Researcher: How does a small protein grip a surface where an exposed phenylalanine lies among arginines and lysines, so that an oily patch and flexible positive charges must be accommodated together? That is the problem at this site on UPF0310 protein DMF59_16400, from an Acidobacteriota bacterium.

The target sequence, possibly one domain of the protein, is: MRYWINTVSRDHVQTGVEGGFTQADHGKETRLKRLAKGDRIVFYSPRTDKKFTAIGEVVDDTPYEAETGWRRRMNFLASSEAAIQPLIEQLEFIRDKKSWGFPFRRGFFEIAESDFNTIARAMGTLE

The starting minibinder, 79 residues long, is: SLSEAIARLRRLANGDPDPEFEFSDELVDLLSEFFERTGGSAPLAPYFDGDDNEEFLRALRRYLRRNRRALERFLRRHA

Predicted structure:
């Protein structure tokens, strides 16, 4: 089981939650192929939100193409939103705390289980 | 790869065109370590959390030029 962050605007997160899917890289397939069934994804909504706004589990092994691009099917877990600011000092993937937003320029990336657990606890999801 | 990330960072610092520039995991890790060594990156902070790539890359290039000696020393240690 691997753990991921997908950086997605709030509106696109909500669309994905309603439809049971996620997209990455403006609909490209490449990074979605790295996902395996059972992998966990936390969704970070940047700029005006600066919050983790959803959390989910990948439910199949195969990307599929839709109107807006490539997708993976998701089972979204019950959660509360969590602001990133109180978590910055705890997140290992944020090496330079003065530039805490910089790692999110990757858009979609793997994180350690410990960082996922930090975020999931803040979001009220049971582990 | 690390070698590709180093080459890309040198091209960015030199001002060379890279129309397909993307942030790989290796490049982000390398830059994050460099930011830490140089005492942070406050001038870049407005650009980190957004999708204004052109302005961010311009600001990043300026930062790398200002810290060019430190950057070359840093990259030699990773080569």
């Amino acid at each position: 089981m691997r753990y991921w962050i997908n950086t997605v605007s709030r509106d696109h997160v909500q669309t994905g939650v309603e439809g049971g899917f996620t997209q990455a890289d403006h609909g490209k397939e490449t990074r979605l192929k790295r996902l395996a069934k059972g992998d966990r994804i936390v969704f970070y909504s940047p700029r005006t939100d600066k919050k983790f706004t959803a959390i989910g589990e990948v439910v199949d092994d195969t990307p599929y193409e839709a109107e807006t691009g490539w997708r993976r099917r998701m089972n979204f877990l019950a959660s509360s939103e969590a602001a990133i600011q109180p978590l910055i000092e705890q997140l290992e993937f944020i090496r330079d705390k003065k530039s805490w937003g910089f790692p999110f320029r990757r858009g979609f990336f793997e994180i350690a289980e410990s960082d996922f657990n930090t975020i999931a606890r803040a979001m009220g999801t049971l582990e | 790869s690390l070698s590709e990330a180093i080459a890309r960072l040198r091209r960015l610092a030199n001002g060379d065109p890279d129309p397909e520039f993307e942030f790989s995991d290796e490049l982000v890790d390398l830059l994050s370590e460099f930011f830490e060594r140089t005492g942070g990156s406050a001038p870049l902070a407005p650009y980190f959390d957004g999708d204004d790539n052109e302005e961010f890359l311009r600001a990043l290039r300026r930062y790398l030029r200002r810290n060019r000696r430190a950057l070359e020393r840093f990259l030699r240690r990773h080569a």

Modeller: All structures and binding changes here are computed predictions, with nothing measured in the lab. Initially, binder Phe23, Val28, Leu31, Phe35, Phe48 and Phe56 surround target Phe102. Binder Asp25 and Glu33 form salt bridges with target Arg106 and Arg95, respectively. Each trial makes swaps in the best binder so far, the incumbent.

Researcher: Could Phe48 to Val give the binder a tighter hold?

Modeller: No, the predicted hold stays similar, and the incumbent remains. On helix 3, the phenylalanine rests against target Ser99, Gly101 and Phe102, whereas valine only grazes Gly101 and Arg105. Binder Asp49 gains packing against target Tyr44 and Trp100, which may compensate.

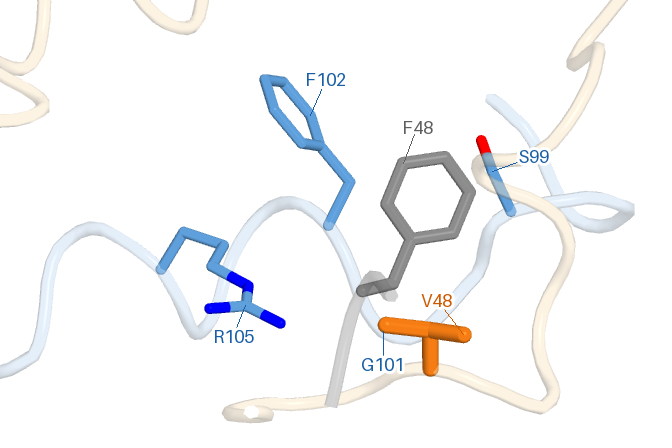
Phe48 to Val, with the old side chain gray, the new one orange, and target Ser99, Gly101, Phe102 and Arg105 blue. In every panel, a dashed line is a polar contact in that particular model; the text goes by what most predictions agree on, which may be fewer bonds.

Researcher: Where does Ser41 to Asn stand against the incumbent?

Modeller: Level in predicted binding, so it is not kept. This loop serine skims target Asp96 and Ser99. Asparagine also reaches target Lys98, but its contacts remain glancing.

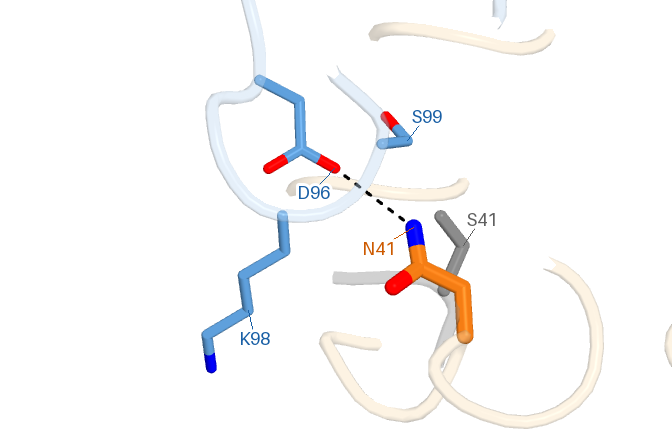
Ser41 to Asn, with target Asp96, Lys98 and Ser99.

Researcher: Would Val28 to Asp with Glu33 to Asp be a gain or a loss?

Modeller: A predicted loss. On helix 2, the valine contacts target Phe102, Pro103 and Arg106, and the glutamate pairs with target Arg95. The variant cannot be placed reliably, so its contacts are unknown. Burying a charge against a nonpolar patch could be costly, but neither swap is isolated.

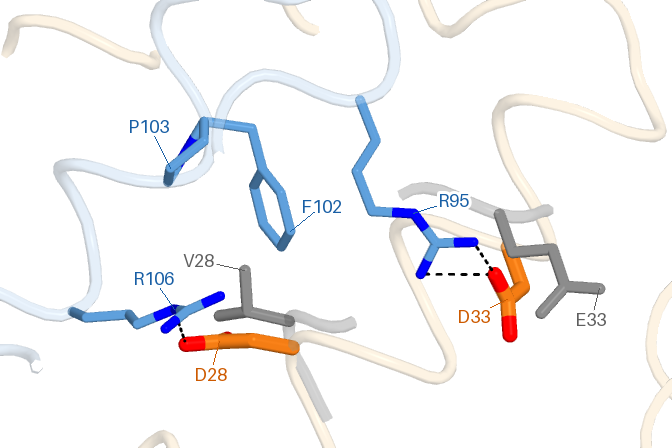
Val28 to Asp and Glu33 to Asp, with target Arg95, Phe102, Pro103 and Arg106.

Researcher: Could Glu33 to Tyr, Asn53 to Gln and Phe56 to Glu tighten the hold?

Modeller: No, the modelled hold is looser, with no dependable bound arrangement. The swaps remove the acid facing target Arg95, lengthen an amide that hydrogen-bonds to target Arg105, and put a charge where a helix 4 ring covers target Phe102 and Arg105. Any of these could contribute.

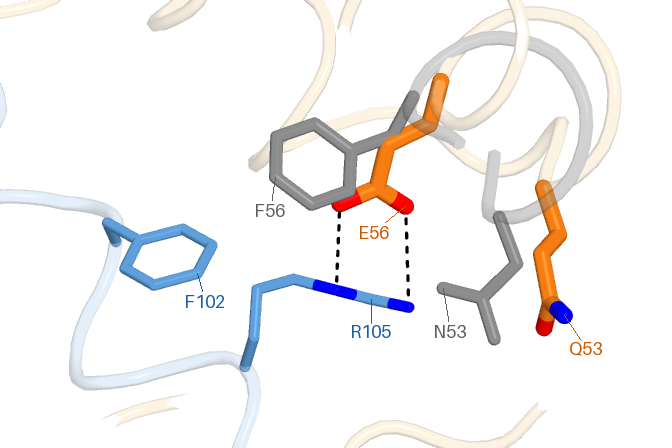
Phe56 to Glu and Asn53 to Gln, with target Phe102 and Arg105.

Researcher: Where do Phe23 to Glu, Val28 to Tyr and Phe35 to Leu leave the binder?

Modeller: Level with the incumbent in the prediction, so none is kept. Binder position 23 leaves target Phe102, Arg105 and Arg106 for a salt bridge with target Lys28. The new tyrosine retains the valine's partners, and the leucine still meets target Phe102. The added ring and charge pair may offset the lost packing.

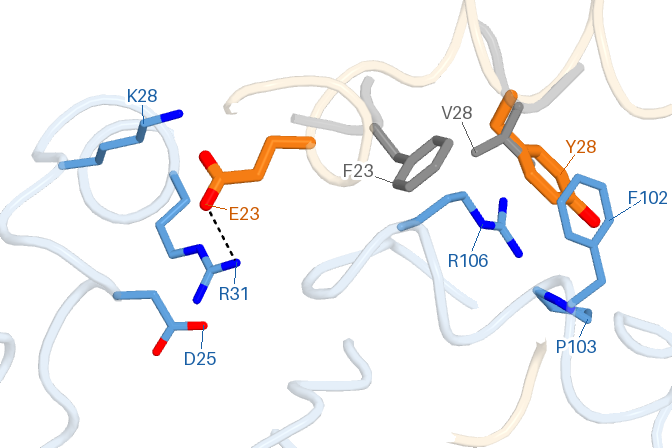
Phe23 to Glu and Val28 to Tyr, with the old binder overlaid on the new pose beside target Asp25, Lys28, Arg31, Phe102, Pro103 and Arg106.

Researcher: Would Ser41 to Tyr with His78 to Lys be a gain or a loss?

Modeller: A predicted gain, and both enter the incumbent. Where serine hardly reaches, tyrosine hydrogen-bonds to target Asp96 and lies against Lys98 and Ser99. Its hydroxyl-tipped ring offers reach and surface that asparagine lacks. Binder position 78 has no lasting target contact either way, so tyrosine is the likelier contributor, though it is not tested alone.

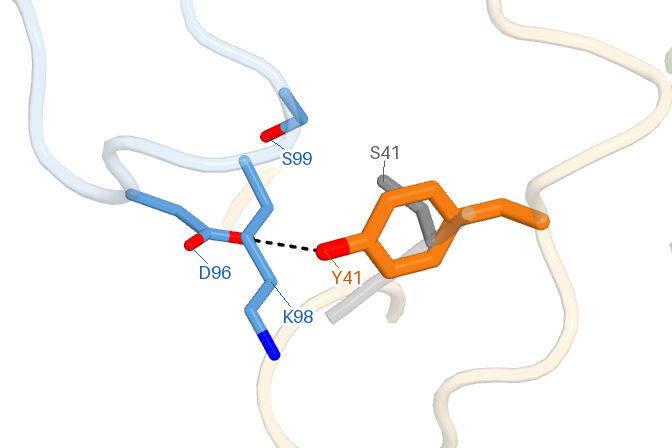
Ser41 to Tyr, with target Asp96, Lys98 and Ser99.

Researcher: Could Phe23 to Trp, Val28 to Leu and Tyr47 to Asn strengthen the hold?

Modeller: No, a looser hold is predicted. Tryptophan keeps only target Arg105 among the phenylalanine's partners, leucine trades target Pro103 for Arg105, and binder position 47 loses its backbone hydrogen bond to that arginine. The binder shifts, and its Phe48 comes away from target Ser99, Gly101 and Phe102. New salt bridges to target Arg31 and Arg106 apparently cannot make up the difference.

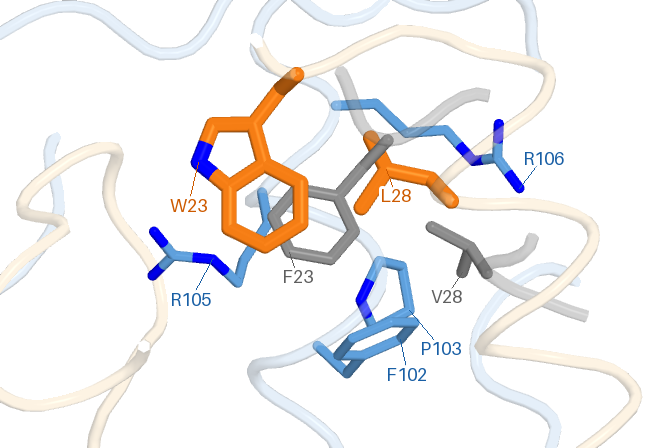
Val28 to Leu and Phe23 to Trp, with target Phe102, Pro103, Arg105 and Arg106.

Researcher: Where does Tyr47 to Gln with Asp52 to Tyr stand?

Modeller: Far behind in predicted binding. In the incumbent, binder Tyr47 makes a backbone hydrogen bond to target Arg105, while binder Asp52 brushes target Arg47 and Arg105. The tyrosine ring might help position its own backbone, but the variant's placement is too uncertain for contacts to explain the drop.

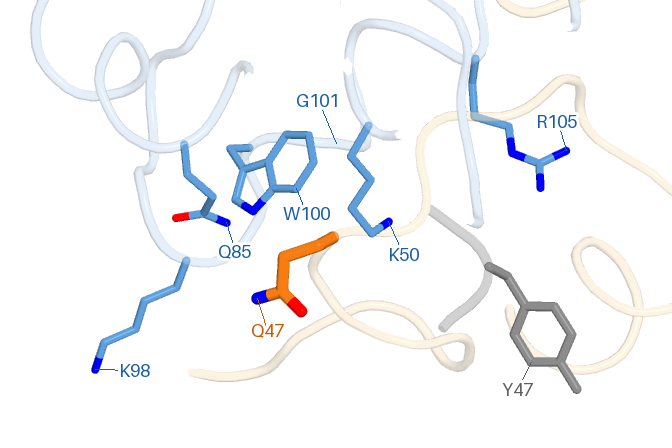
Tyr47 to Gln, with the variant overlaid on the earlier pose beside target Lys50, Gln85, Lys98, Trp100, Gly101 and Arg105.

Researcher: Would Asp29 to Glu, Glu33 to Asp and Glu36 to Met be a gain or a loss?

Modeller: A large predicted gain, and all three are carried forward. Binder positions 29 and 33, a turn apart on helix 2, go from having no stable contact to both forming salt bridges with target Arg95. Their charges are unchanged, which suggests that side-chain length matters. Methionine settles against target Asp96, replacing an acid that may repel it. Each swap's share is unknown.

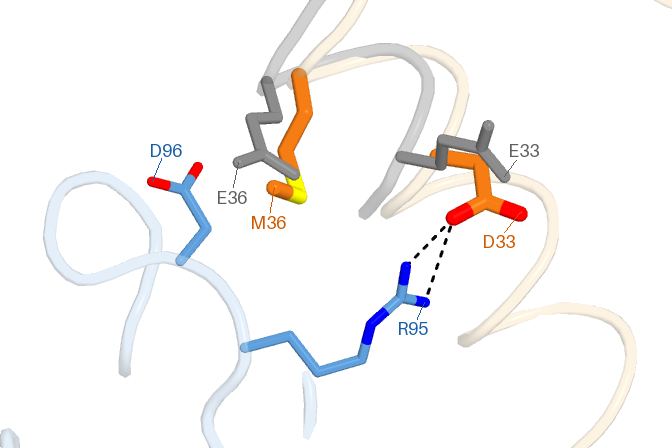
Glu36 to Met and Glu33 to Asp, with target Arg95 and Asp96.

Researcher: Could Asp33 to Leu with Phe35 to Asn give a tighter hold?

Modeller: No, the computed hold is much looser. Leucine gives up the salt bridge to target Arg95. Asparagine exchanges packing on target Phe102 for hydrogen bonds to Asp96 and Ser99, while binder Tyr41 loses its bond to target Asp96. Hydrogen bonds must compete with water, so the new ones may repay little of what is lost.

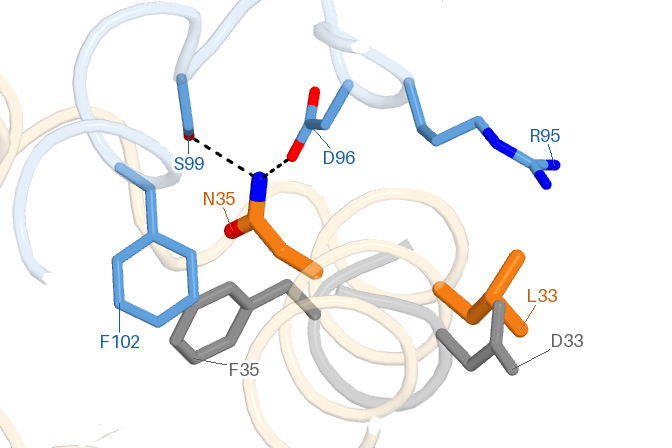
Phe35 to Asn and Asp33 to Leu, with target Arg95, Asp96, Ser99 and Phe102.

Researcher: Where do Phe23 to Tyr, Phe48 to Asp and Gly50 to Tyr place the binder?

Modeller: Far behind the incumbent, as modelled. Binder position 23 keeps its partners, but the new aspartate abandons target Ser99, Gly101 and Phe102 to hydrogen-bond with Tyr44, a bond that binder Asp49 loses. The glycine's backbone bond to target Arg105 also goes, perhaps because tyrosine restricts the loop. The binder shifts, and its Glu29 no longer pairs with target Arg95.

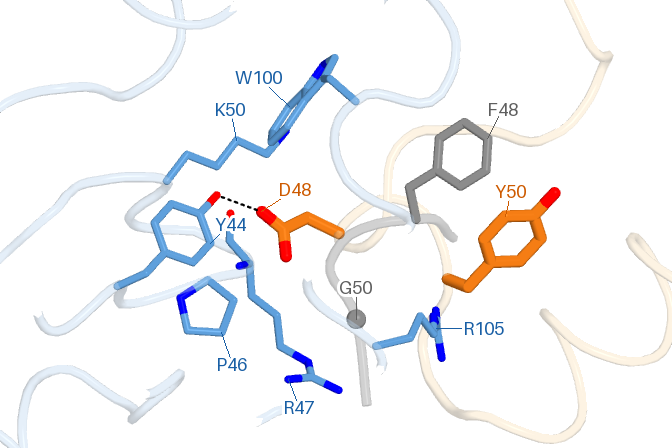
Phe48 to Asp and Gly50 to Tyr, with the old binder overlaid on the new pose beside target Tyr44, Pro46, Arg47, Lys50, Trp100 and Arg105.

Researcher: Would Asp25 to Glu with Asp33 to Glu be a gain or a loss?

Modeller: A large predicted loss. Binder Glu25 touches target Arg106 without the aspartate's salt bridge, and binder Glu33 loses target Arg95. Both retain their charge, so one extra methylene apparently misplaces each carboxylate.

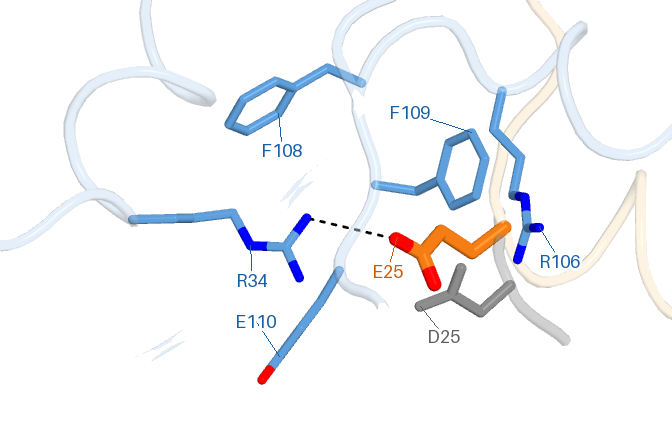
Asp25 to Glu, with target Arg34, Arg106, Phe108, Phe109 and Glu110.

Researcher: Could Asp25 to Glu with Asp52 to Thr tighten the hold?

Modeller: No, it is predicted to be much looser. Binder Glu25 pairs with target Arg34 and merely leans on Arg106, while threonine loses the backbone hydrogen bond that binder Asp52 makes to target Arg105. Two large losses now share Asp25 to Glu, which casts suspicion on it without isolating it.

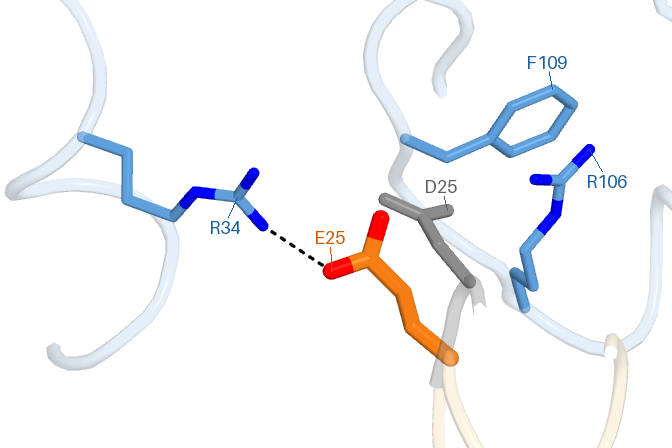
Asp25 to Glu, with target Arg34, Arg106 and Phe109.

Researcher: Where does a variant with Phe48 to Leu, Asp51 to Tyr and Phe56 to Tyr stand?

Modeller: Far behind in computed binding. Leucine keeps target Ser99 but loses Gly101 and Phe102. Binder position 51 goes from glancing contacts to packing against target Ser9, Pro46 and Arg47, and binder position 56 keeps its partners. Since valine is tolerated at position 48 in the starting binder, the missing ring may not be the whole explanation. Removing an acid near arginines or burying a hydroxyl could also cost.

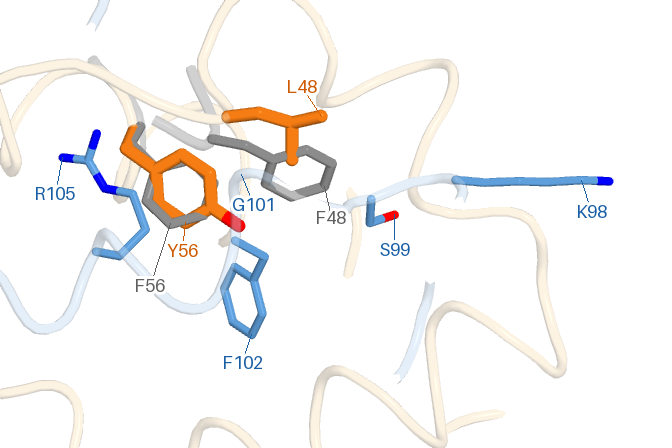
Phe48 to Leu and Phe56 to Tyr, with target Lys98, Ser99, Gly101, Phe102 and Arg105.

Researcher: Would Ser32 to Thr be a gain or a loss?

Modeller: A predicted gain, making this the incumbent. The helix 2 serine only grazes target Arg95 and Phe102, while threonine packs against Arg95. Its extra methyl group probably fills space beside the arginine already held by binder Glu29 and Asp33.

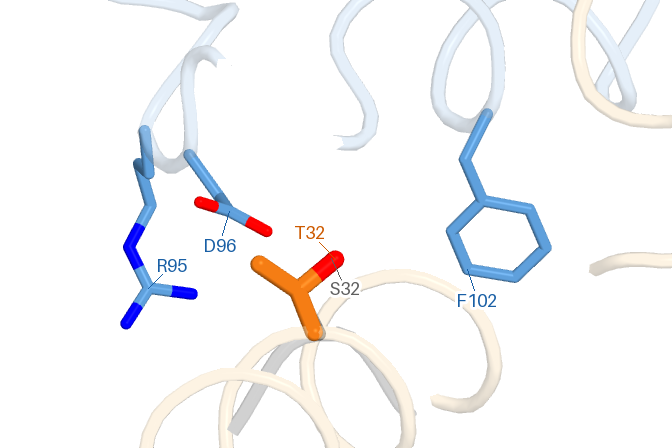
Ser32 to Thr, with target Arg95, Asp96 and Phe102.

Researcher: Could Asp49 to Asn with Phe56 to Ala improve the hold?

Modeller: No, the expected hold is looser. The loop aspartate hydrogen-bonds to target Tyr44 and the Arg47 backbone, whereas neutral asparagine turns to the backbone of target Lys98, Trp100 and Gly101. Alanine loses target Phe102 and scarcely reaches Arg105. Binder Asp33, Met36 and Tyr41 also lose interactions, so the disturbance seems to spread, though either swap could cause it.

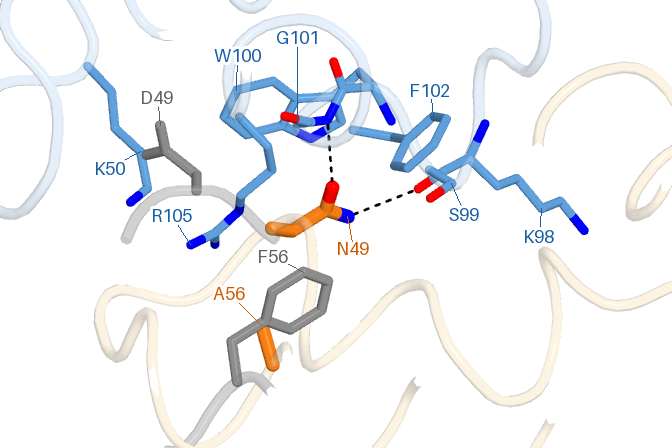
Asp49 to Asn and Phe56 to Ala, with target Lys50, Lys98, Ser99, Trp100, Gly101, Phe102 and Arg105.

Researcher: Where do Tyr47 to Glu, Phe48 to Leu and Phe56 to Tyr leave the binder?

Modeller: Far behind, by prediction. Glutamate replaces the backbone bond to target Arg105 with a salt bridge to Lys50. Leucine meets target Phe104, giving up Ser99, Gly101, Phe102 and another backbone bond to Arg105. Binder Tyr56 again retains its partners. Both trials combining binder Leu48 and Tyr56 fare badly, but neither separates them.

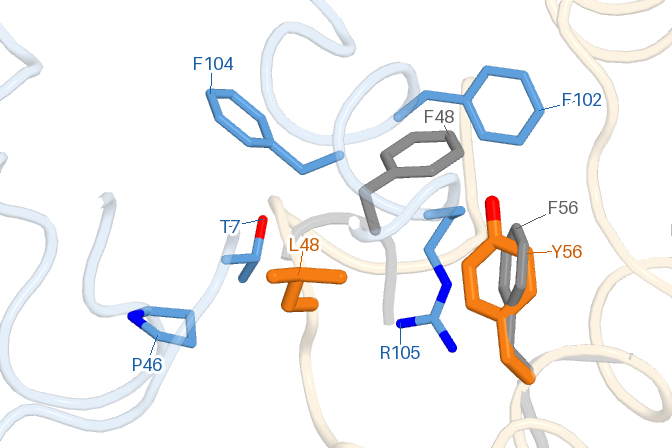
Phe48 to Leu and Phe56 to Tyr, with the old binder overlaid on the new pose beside target Thr7, Pro46, Phe102, Phe104 and Arg105.

Researcher: Would Phe35 to Leu alone be a gain or a loss?

Modeller: A predicted loss. The ring reaches target Phe102, while leucine makes no consistent contact here. Leucine does keep that contact in the earlier, level variant with binder Glu23 and Tyr28, so whether it suffices seems to depend on the surrounding residues.

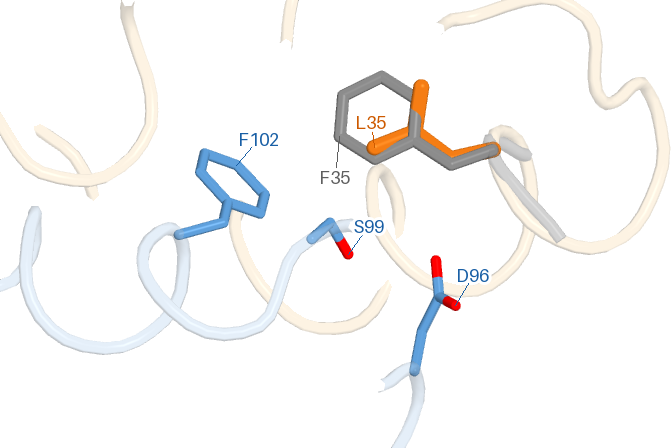
Phe35 to Leu, with target Asp96, Ser99 and Phe102.

Researcher: Could Ser24 to Phe give a tighter hold?

Modeller: No, the modelled hold stays similar, and serine remains. Either residue at this loop position only skims target Arg106, so the added ring apparently finds little to cover.

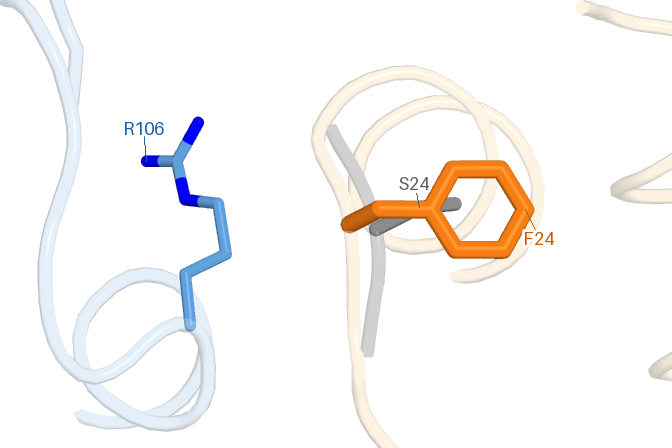
Ser24 to Phe, with target Arg106.

Researcher: Which design is best overall?

Modeller: The incumbent carrying Asp29 to Glu, Ser32 to Thr, Glu33 to Asp, Glu36 to Met, Ser41 to Tyr and His78 to Lys. Its predicted binding is far better than the start's, and its interface is modelled with confidence.

Its sequence is: SLSEAIARLRRLANGDPDPEFEFSDELVELLTDFFMRTGGYAPLAPYFDGDDNEEFLRALRRYLRRNRRALERFLRRKA

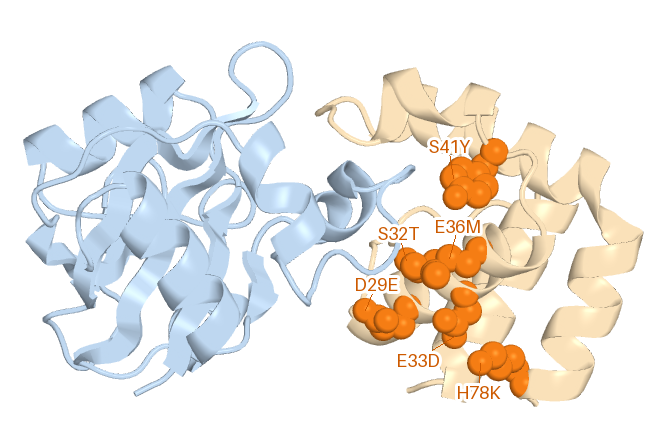
The whole final complex, with the target pale blue, the binder pale orange, and side chains that differ from the start as orange spheres.

Researcher: What does this target want from a binder?

Modeller: The predictions favor a nonpolar cradle for target Phe102, built from binder Phe23, Val28, Leu31, Phe35, Phe48 and Phe56. Around it they favor acids of suitable length: binder Asp25 for target Arg106, and binder Glu29 and Asp33, supported by Thr32, for target Arg95. Beside target Asp96, they favor the binder's uncharged Met36 and hydrogen-bonding Tyr41.

The best design also holds target Arg105 through binder Asn53 and backbone bonds from binder Tyr47 and Phe48. Its loop acids, Asp49 and Asp51, engage target Tyr44 and Arg47, respectively.

The predictions generally disfavor polar or much smaller residues in the cradle, although binder Val48 and Glu23 are each tolerated in an early variant. They also argue against lengthening binder Asp25 or Asp33 and against disturbing the backbone bonds to target Arg105. The evidence is most direct for binder Thr32 and Phe35, each tested alone, while the other preferences are inferred from grouped swaps and modelled contacts.